# Mutating a helical minibinder against a bacterial DUF4440 protein

The target was a bacterial DUF4440 domain-containing protein. Its binding site combined an aromatic-rich helix face with neighboring strands and loops.

Target sequence: MPKGRIRRWYTALALALAGCAGAPTPDAPFEETLAAHIQAIQNRDLAALEATITADDELVLIFPGGQRTTTREEYLAFHREWFASDTWTMSFERVGVIEGRDFAVAMVRTLYEDVQDGVPVQSRSWLTLTFRNENGRWALFHDQNTRIP

Starting 94-residue minibinder: MEMTREELIKEIEKILEEIRELAKKNPTAMALYKKLERQMRFMVWFDMPDEFIKKVLEKVGKMLDRLEERLEERGPEEMPEIVEEVEEEAKEEQ

This is the structural model for those sequences.
Amino acid sequence: MPKGRIRRWYTALALALAGCAGAPTPDAPFEETLAAHIQAIQNRDLAALEATITADDELVLIFPGGQRTTTREEYLAFHREWFASDTWTMSFERVGVIEGRDFAVAMVRTLYEDVQDGVPVQSRSWLTLTFRNENGRWALFHDQNTRIP
Amino acid sequence: MEMTREELIKEIEKILEEIRELAKKNPTAMALYKKLERQMRFMVWFDMPDEFIKKVLEKVGKMLDRLEERLEERGPEEMPEIVEEVEEEAKEEQ
């Protein structure tokens, strides 16, 4: 009774091909999603920020100090806490964009400025933001910061 | 001679724990502890320069000394007023 192995192989192949053929063109240019992401941070707008991130559970955030979170929930929890403070500003200078069909990478220089109980603070970082095409929407799934001394 | 970054952070953490111990029975002091702890977490996460960390160590060290002195002099019932004074003084000393 030889069966199933060849049919299961064909079934798996058919699903893979159908998945690849179904990917839509993103609804908005990457530049518009990137700008919306940056503006959400500058405006402390968590709902606007959430609209630009992955719907999946996995989202990597690497802080300038090297600490790392790996989930969408952790990403939002950090930004919720950070956005509750109104003593800081963040400036963004776009350095470059590499855009493909399914992925896009933005390279940004940031300046973080804050005054905490009268103590001024500044920090500069390289910020690499990696987005993917999630069913017609550019969505962040990897956010990496590297401190500039 | 000079403290390393790791030593600075450890000393700040030690001071914050002492403030936390003072705050266990006083909600106003606990709110101060939580504010300082959040600020220190962000300092580490954003990898702030050593020069800034030294200023923070000086600030929290002074705050602890003042809390301890005034608590001993005036008693725990005055802790809310003591906390307000210490916070305002830290703000003015930028």

All structures and outcomes described here were computed, and none was measured experimentally.

In the starting complex, binder helix 2 laid Phe42, Trp45 and Phe46 against a patch formed by target Phe63, Phe78, Trp82 and Tyr112. Binder Arg41 and Asp47 formed salt bridges with target Glu81 and Arg147, respectively, while binder helix 3 met the target segment from Asp117 to Val121. Each candidate carried one mutation of the parent sequence, meaning the best design up to that point.

## Phe52→His

Binding under Phe52→His was predicted to be preserved. On binder helix 3, the phenylalanine had rested against target Val119 and Val121. Histidine kept those contacts and added a hydrogen bond to target Gln116, a gain perhaps offset by the cost of desolvating a polar ring. The mutation was not carried forward.

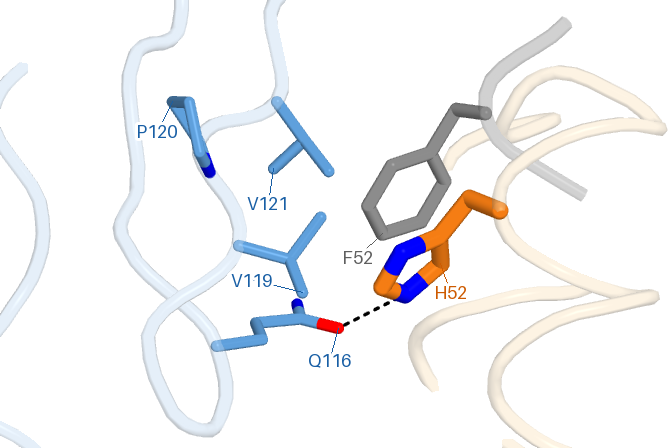
Phe52→His, with the old side chain in gray, the new in orange, and target Gln116, Val119, Pro120 and Val121 in blue. Dashes in these pictures mark polar contacts in a single prediction; the text counts only contacts that most of the models share.

## Phe46→Trp

Phe46→Trp, in binder helix 2, had a neutral influence on predicted binding. Like phenylalanine, tryptophan touched target Phe78, Trp82 and Tyr112. It also reached target Pro64 and Met90, and its backbone hydrogen-bonded to target Ser123. The wider footprint brought no evident benefit, and Phe46 stayed.

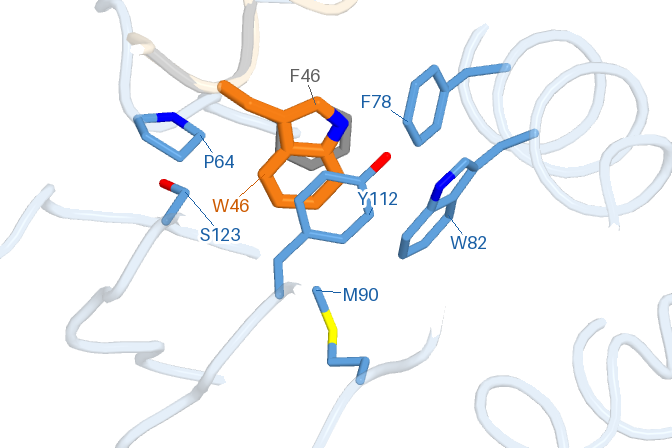
Phe46→Trp among target Pro64, Phe78, Trp82, Met90, Tyr112 and Ser123.

## Phe42→Tyr

Phe42→Tyr left the design an equally good binder in the prediction. The helix 2 ring still lay against target Phe78, Glu81 and Trp82, now with hydrogen bonds to Glu81 and the Trp82 backbone. These may merely have replaced bonds to water. The parent sequence was unchanged.

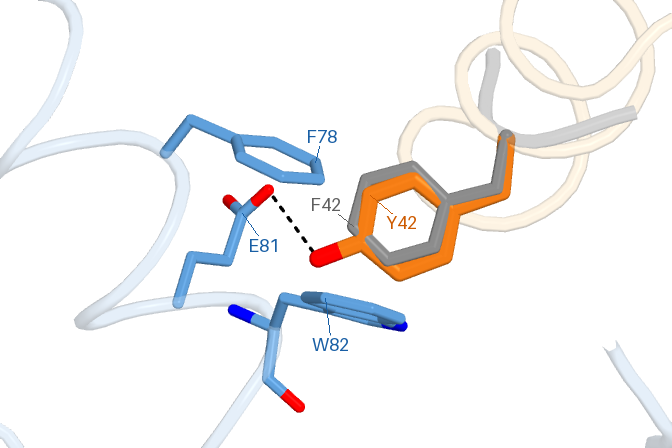
Phe42→Tyr beside target Phe78, Glu81 and Trp82.

## Phe46→Leu

Modeling suggested that Phe46→Leu loosened binding relative to the parent sequence. The candidate could not be placed reliably, so its contacts were unknown. A smaller, branched side chain plausibly covered target Phe78, Trp82 and Tyr112 less well than the flat ring had. Phe46 was retained.

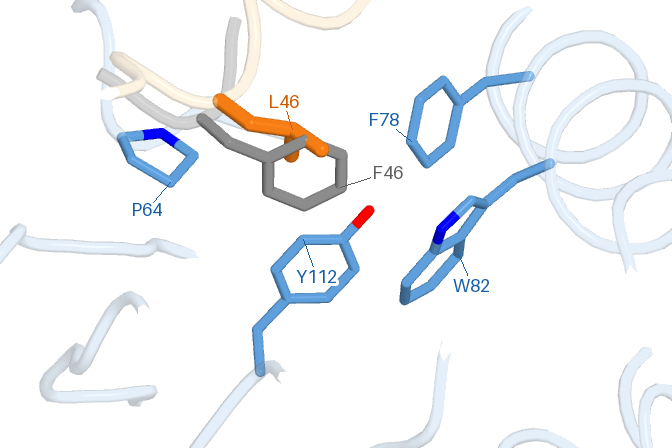
Phe46→Leu with target Pro64, Phe78, Trp82 and Tyr112.

## Lys59→Arg

With Lys59→Arg in place, the binder was predicted to outbind the parent sequence by a wide margin. The helix 3 lysine had formed a salt bridge with target Asp117, and arginine kept it while also nestling against that residue. Elsewhere, binder Lys35 gained a salt bridge to the same aspartate, and binder Gln94 met target Val119. The broad guanidinium group may have helped seat this target loop. This candidate became the parent sequence.

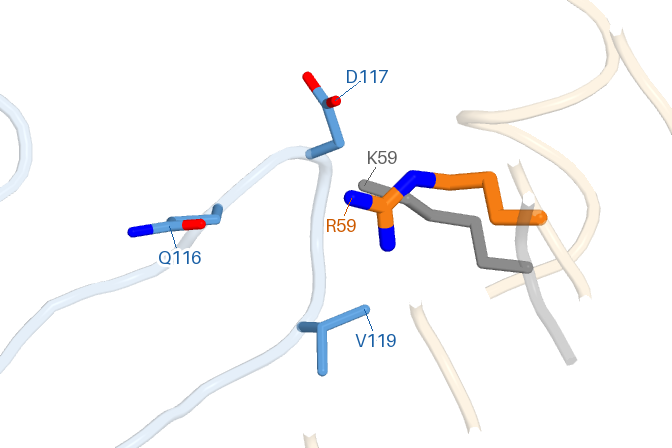
Lys59→Arg near target Gln116, Asp117 and Val119.

## Ala90→Tyr

Predicted binding improved under Ala90→Tyr. On binder helix 4, alanine had made no persistent contact with the target, whereas tyrosine reached target Asp117, lay against it and formed a hydrogen bond. Binder Gln39, Phe46 and Pro49 also gained contacts with target Gln116, Phe63 and Val121, respectively.

In exchange, binder Lys35 and Arg59 lost their salt bridges to target Asp117, and binder Gln94 left target Val119. The tyrosine seemed to reorganize how the loop was held. It was carried forward alongside Arg59.

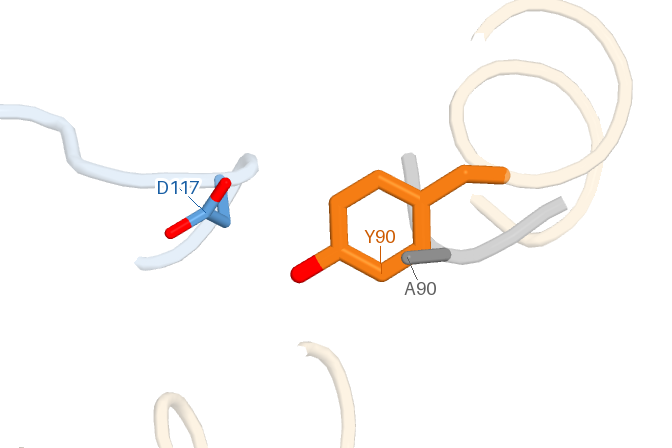
Ala90→Tyr beside target Asp117.

## Phe42→Leu

Phe42→Leu, within the binder's aromatic cluster, strongly disfavored binding in the calculation. No dependable arrangement of the complex emerged. Leucine may have lacked the breadth to span target Phe78, Glu81 and Trp82 as phenylalanine had, and the mutation was dropped.

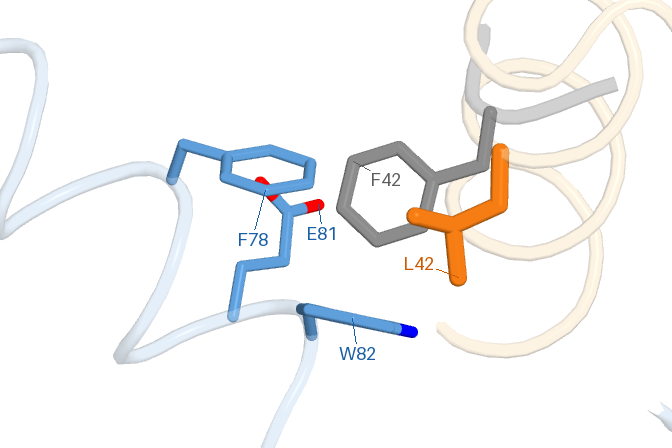
Phe42→Leu with target Phe78, Glu81 and Trp82.

## Phe46→Trp with Arg59 and Tyr90

On this parent sequence, Phe46→Trp made for a weaker predicted binder. The indole kept target Phe63 and Phe78 but traded Trp82 and Tyr112 for Pro64 and Asn145. Binder Trp45 also lost target Phe78, and binder Asp47 lost target Gly65. A mutation that had been neutral earlier now carried a cost, perhaps because the rearranged interface accommodated the larger ring less easily. It was not kept.

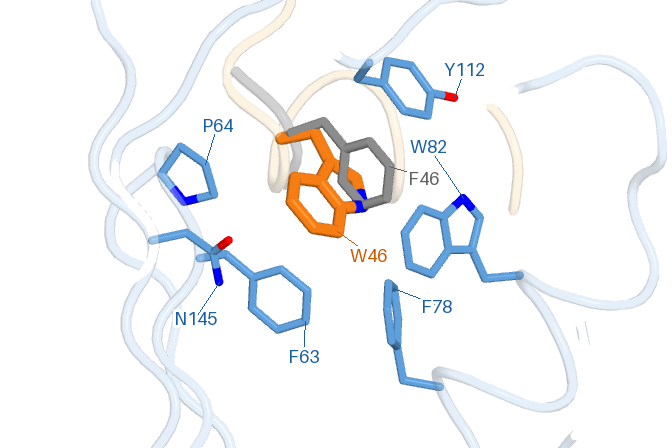
Phe46→Trp among target Phe63, Pro64, Phe78, Trp82, Tyr112 and Asn145.

## Phe42→Tyr with Arg59 and Tyr90

The modeled complex suggested that Phe42→Tyr now loosened binding greatly. Tyrosine retained the phenylalanine's contacts and made the same hydrogen bonds as before, so its own interactions did not explain the result. The losses lay elsewhere: binder Gln39, Phe46 and Phe52 gave up contacts with target Asp117, Phe63 and Pro120, respectively. Accommodating the hydroxyl may have shifted the binder, and Phe42 stayed.

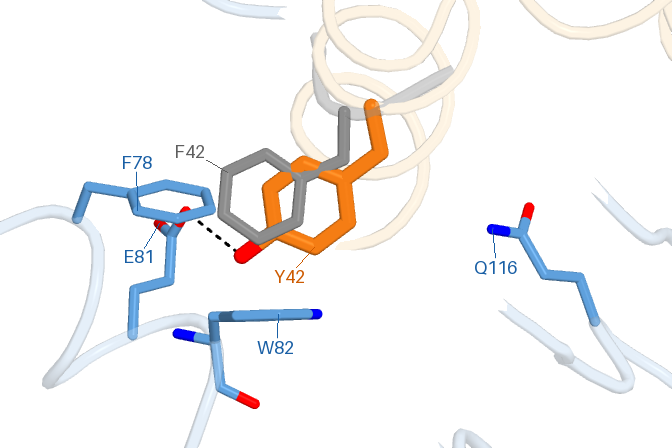
Phe42→Tyr with target Phe78, Glu81, Trp82 and Gln116.

## Lys55→Tyr

With Lys55→Tyr, the binder was expected to fall far short of the parent sequence. The helix 3 lysine had leaned on target Val119, but the tyrosine's position could not be established. A rigid ring may have crowded the site, or the positive charge may have been useful near target Asp117. Lys55 was retained.

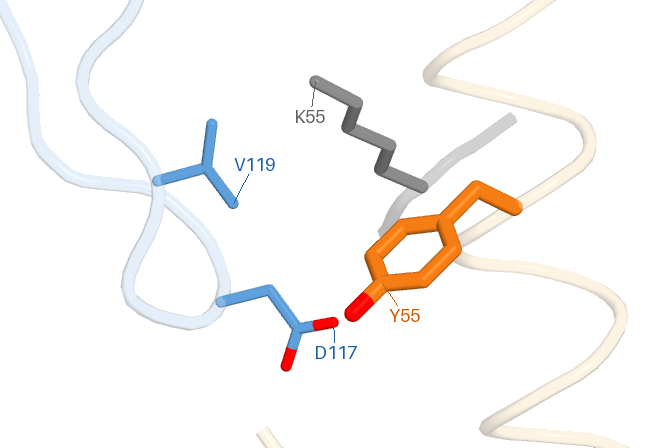
Lys55→Tyr near target Asp117 and Val119.

## Phe46→Tyr

Computed binding was severely impaired under Phe46→Tyr. The ring kept target Phe63 and Phe78 and picked up Pro64, but left Trp82 and Tyr112, much as tryptophan had on this parent sequence. Binder Gln39, Phe42 and Trp45 also lost contacts, although Arg59 gained one with target Asp117. The hydroxyl probably suited this largely nonpolar patch poorly, and the candidate was set aside.

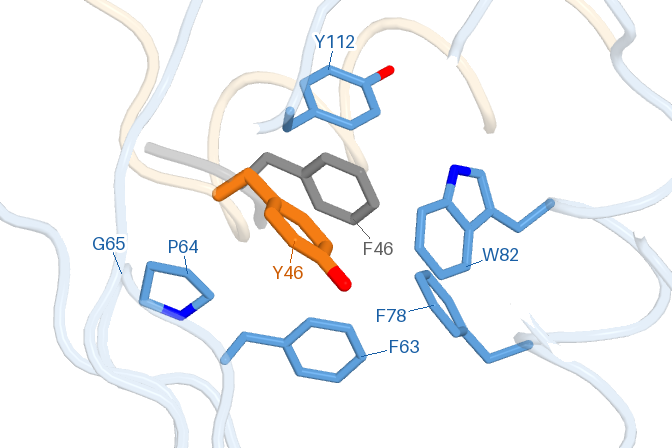
Phe46→Tyr among target Phe63, Pro64, Gly65, Phe78, Trp82 and Tyr112.

## Phe46→Ile

Phe46→Ile, in the binding face of helix 2, heavily disfavored predicted binding. As with leucine here, the complex was too uncertain to interpret. Together, these results suggested that hydrophobicity alone could not replace a ring among the target's aromatics. The parent sequence stood.

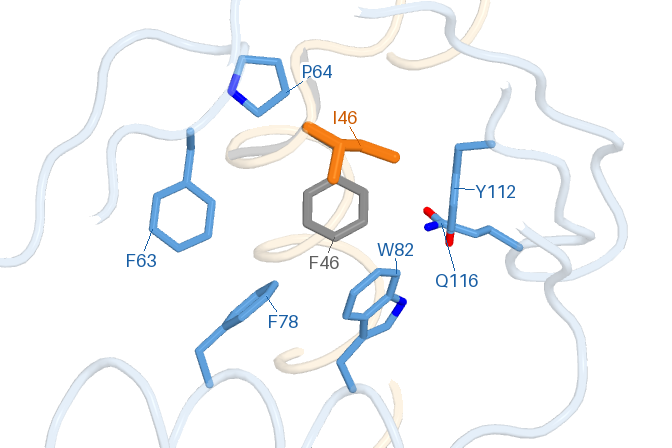
Phe46→Ile with target Phe63, Pro64, Phe78, Trp82, Tyr112 and Gln116.

## Tyr90→Lys

Tyr90→Lys left a far weaker binder in the model. Lysine still touched target Asp117, but it lost the tyrosine's hydrogen bond and formed no salt bridge despite its complementary charge. The contacts that binder Gln39, Phe46 and Pro49 had gained with Tyr90 disappeared, while the Phe46 backbone gained a hydrogen bond to target Ser123. This reversal supported the idea that the rigid phenol organized the wider interface. Tyr90 was kept.

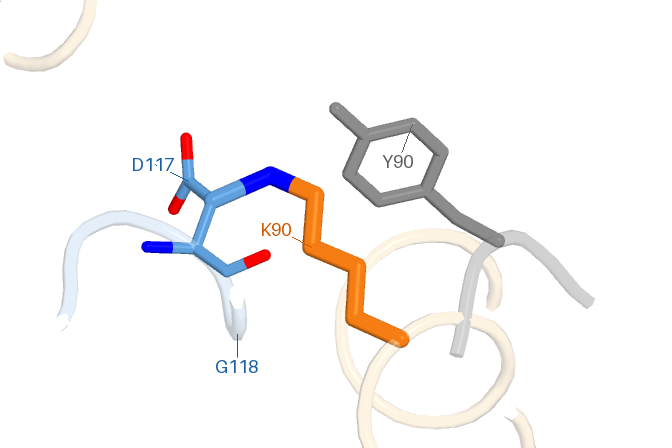
Tyr90→Lys near target Asp117 and Gly118, with the old binder superimposed on the new pose.

## Phe42→Met

The modeled complex indicated looser binding for Phe42→Met than for the parent sequence. Methionine reached the same target residues, Phe78, Glu81 and Trp82, and binder Met48 gained target Ser123. However, binder Trp45 lost target Phe78, and binder Arg59 lost target Val119. A flexible chain may have braced the interface less well than a ring. The mutation was discarded.

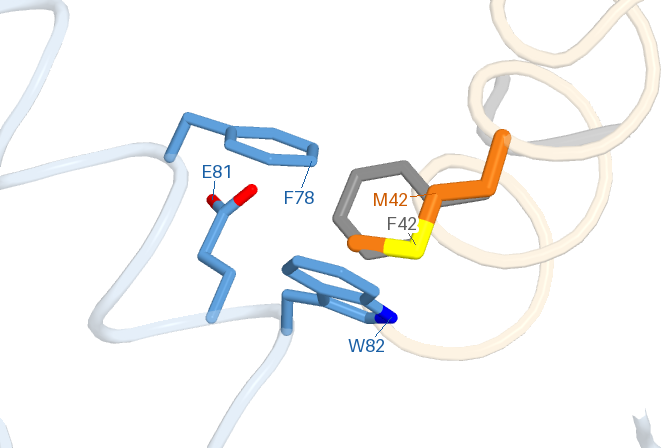
Phe42→Met beside target Phe78, Glu81 and Trp82.

## Phe42→Ile

With Phe42→Ile in place, the binder was predicted to underperform the parent sequence. Isoleucine kept target Trp82 but exchanged Phe78 and Glu81 for Tyr112. Binder Lys35 and Arg38 gained salt bridges to target Asp117 and Glu81, respectively, while binder Gln39 lost its hydrogen bond to target Gln116, and binder Trp45 and Phe46 lost some packing. The added charge pairs apparently could not make up for the altered fit, so Phe42 remained.

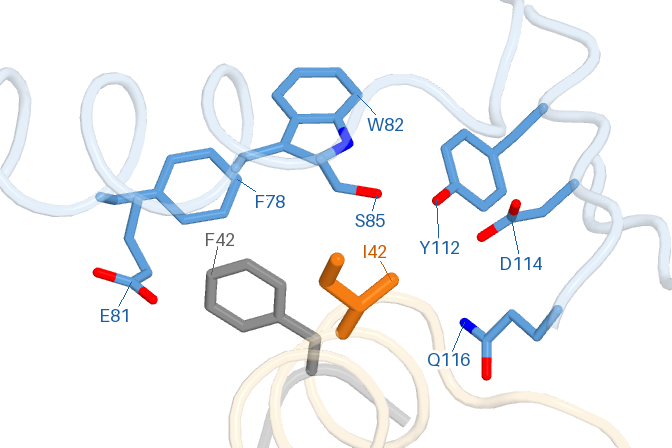
Phe42→Ile with surrounding target residues, including Phe78, Glu81, Trp82 and Tyr112.

## Arg59→Lys

Binding under Arg59→Lys was predicted to improve. With binder Tyr90 present, arginine had been hydrogen-bonding to the backbone of target Asp117 and touching Val119. Lysine kept those interactions and also settled against Asp117, as did binder Gln94. Arginine's earlier advantage seemed to depend on its surroundings: once tyrosine engaged the aspartate, the slimmer lysine may have fitted better. The reversion was kept.

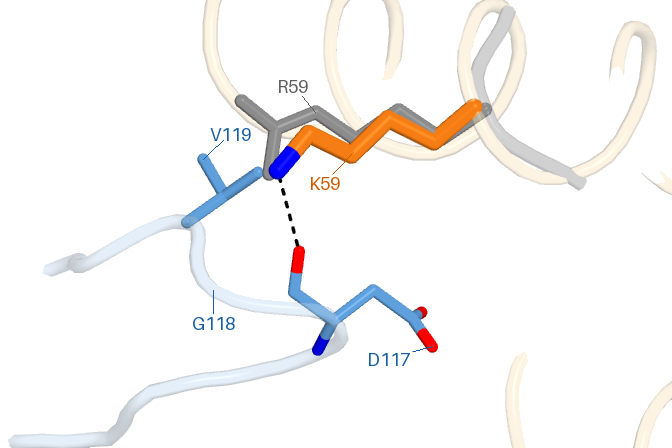
Arg59→Lys near target Asp117, Gly118 and Val119.

## The resulting design

Best sequence overall: MEMTREELIKEIEKILEEIRELAKKNPTAMALYKKLERQMRFMVWFDMPDEFIKKVLEKVGKMLDRLEERLEERGPEEMPEIVEEVEEEYKEEQ

This design had a confidently modeled interface and was predicted to bind far better than the starting one. Because position 59 had returned to lysine, Ala90→Tyr was the only net mutation and accounted for that gain.

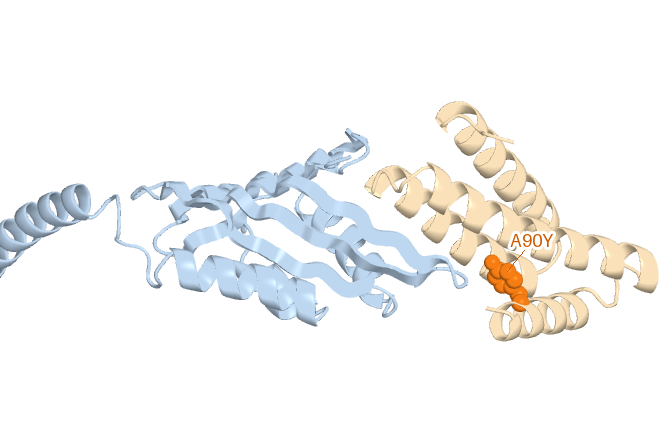
The whole final complex, with the target in pale blue, the binder in pale orange and the Ala90→Tyr side chain as orange spheres.

## What this target wants from a binder

The predictions favored an aromatic face on binder helix 2 against target Phe63, Phe78, Trp82 and Tyr112, with phenylalanine at binder positions 42 and 46. Binder Trp45 and the salt-bridging Arg41 and Asp47 flanked these rings, though none of the three was mutated.

Around target Asp117 and Val119, they favored tyrosine at binder position 90, with its reach and hydrogen-bonding hydroxyl, and lysine over tyrosine at 55. Position 59 did better as arginine alongside Ala90, but as lysine alongside Tyr90. Position 52 accepted phenylalanine or histidine in the starting design.

The predictions argued against lysine at 90 and against the aliphatic replacements tried at 42 and 46. Larger or hydroxyl-bearing rings at those two positions were at best neutral, even when they added contacts, and were consistently harmful once Arg59 and Tyr90 were present.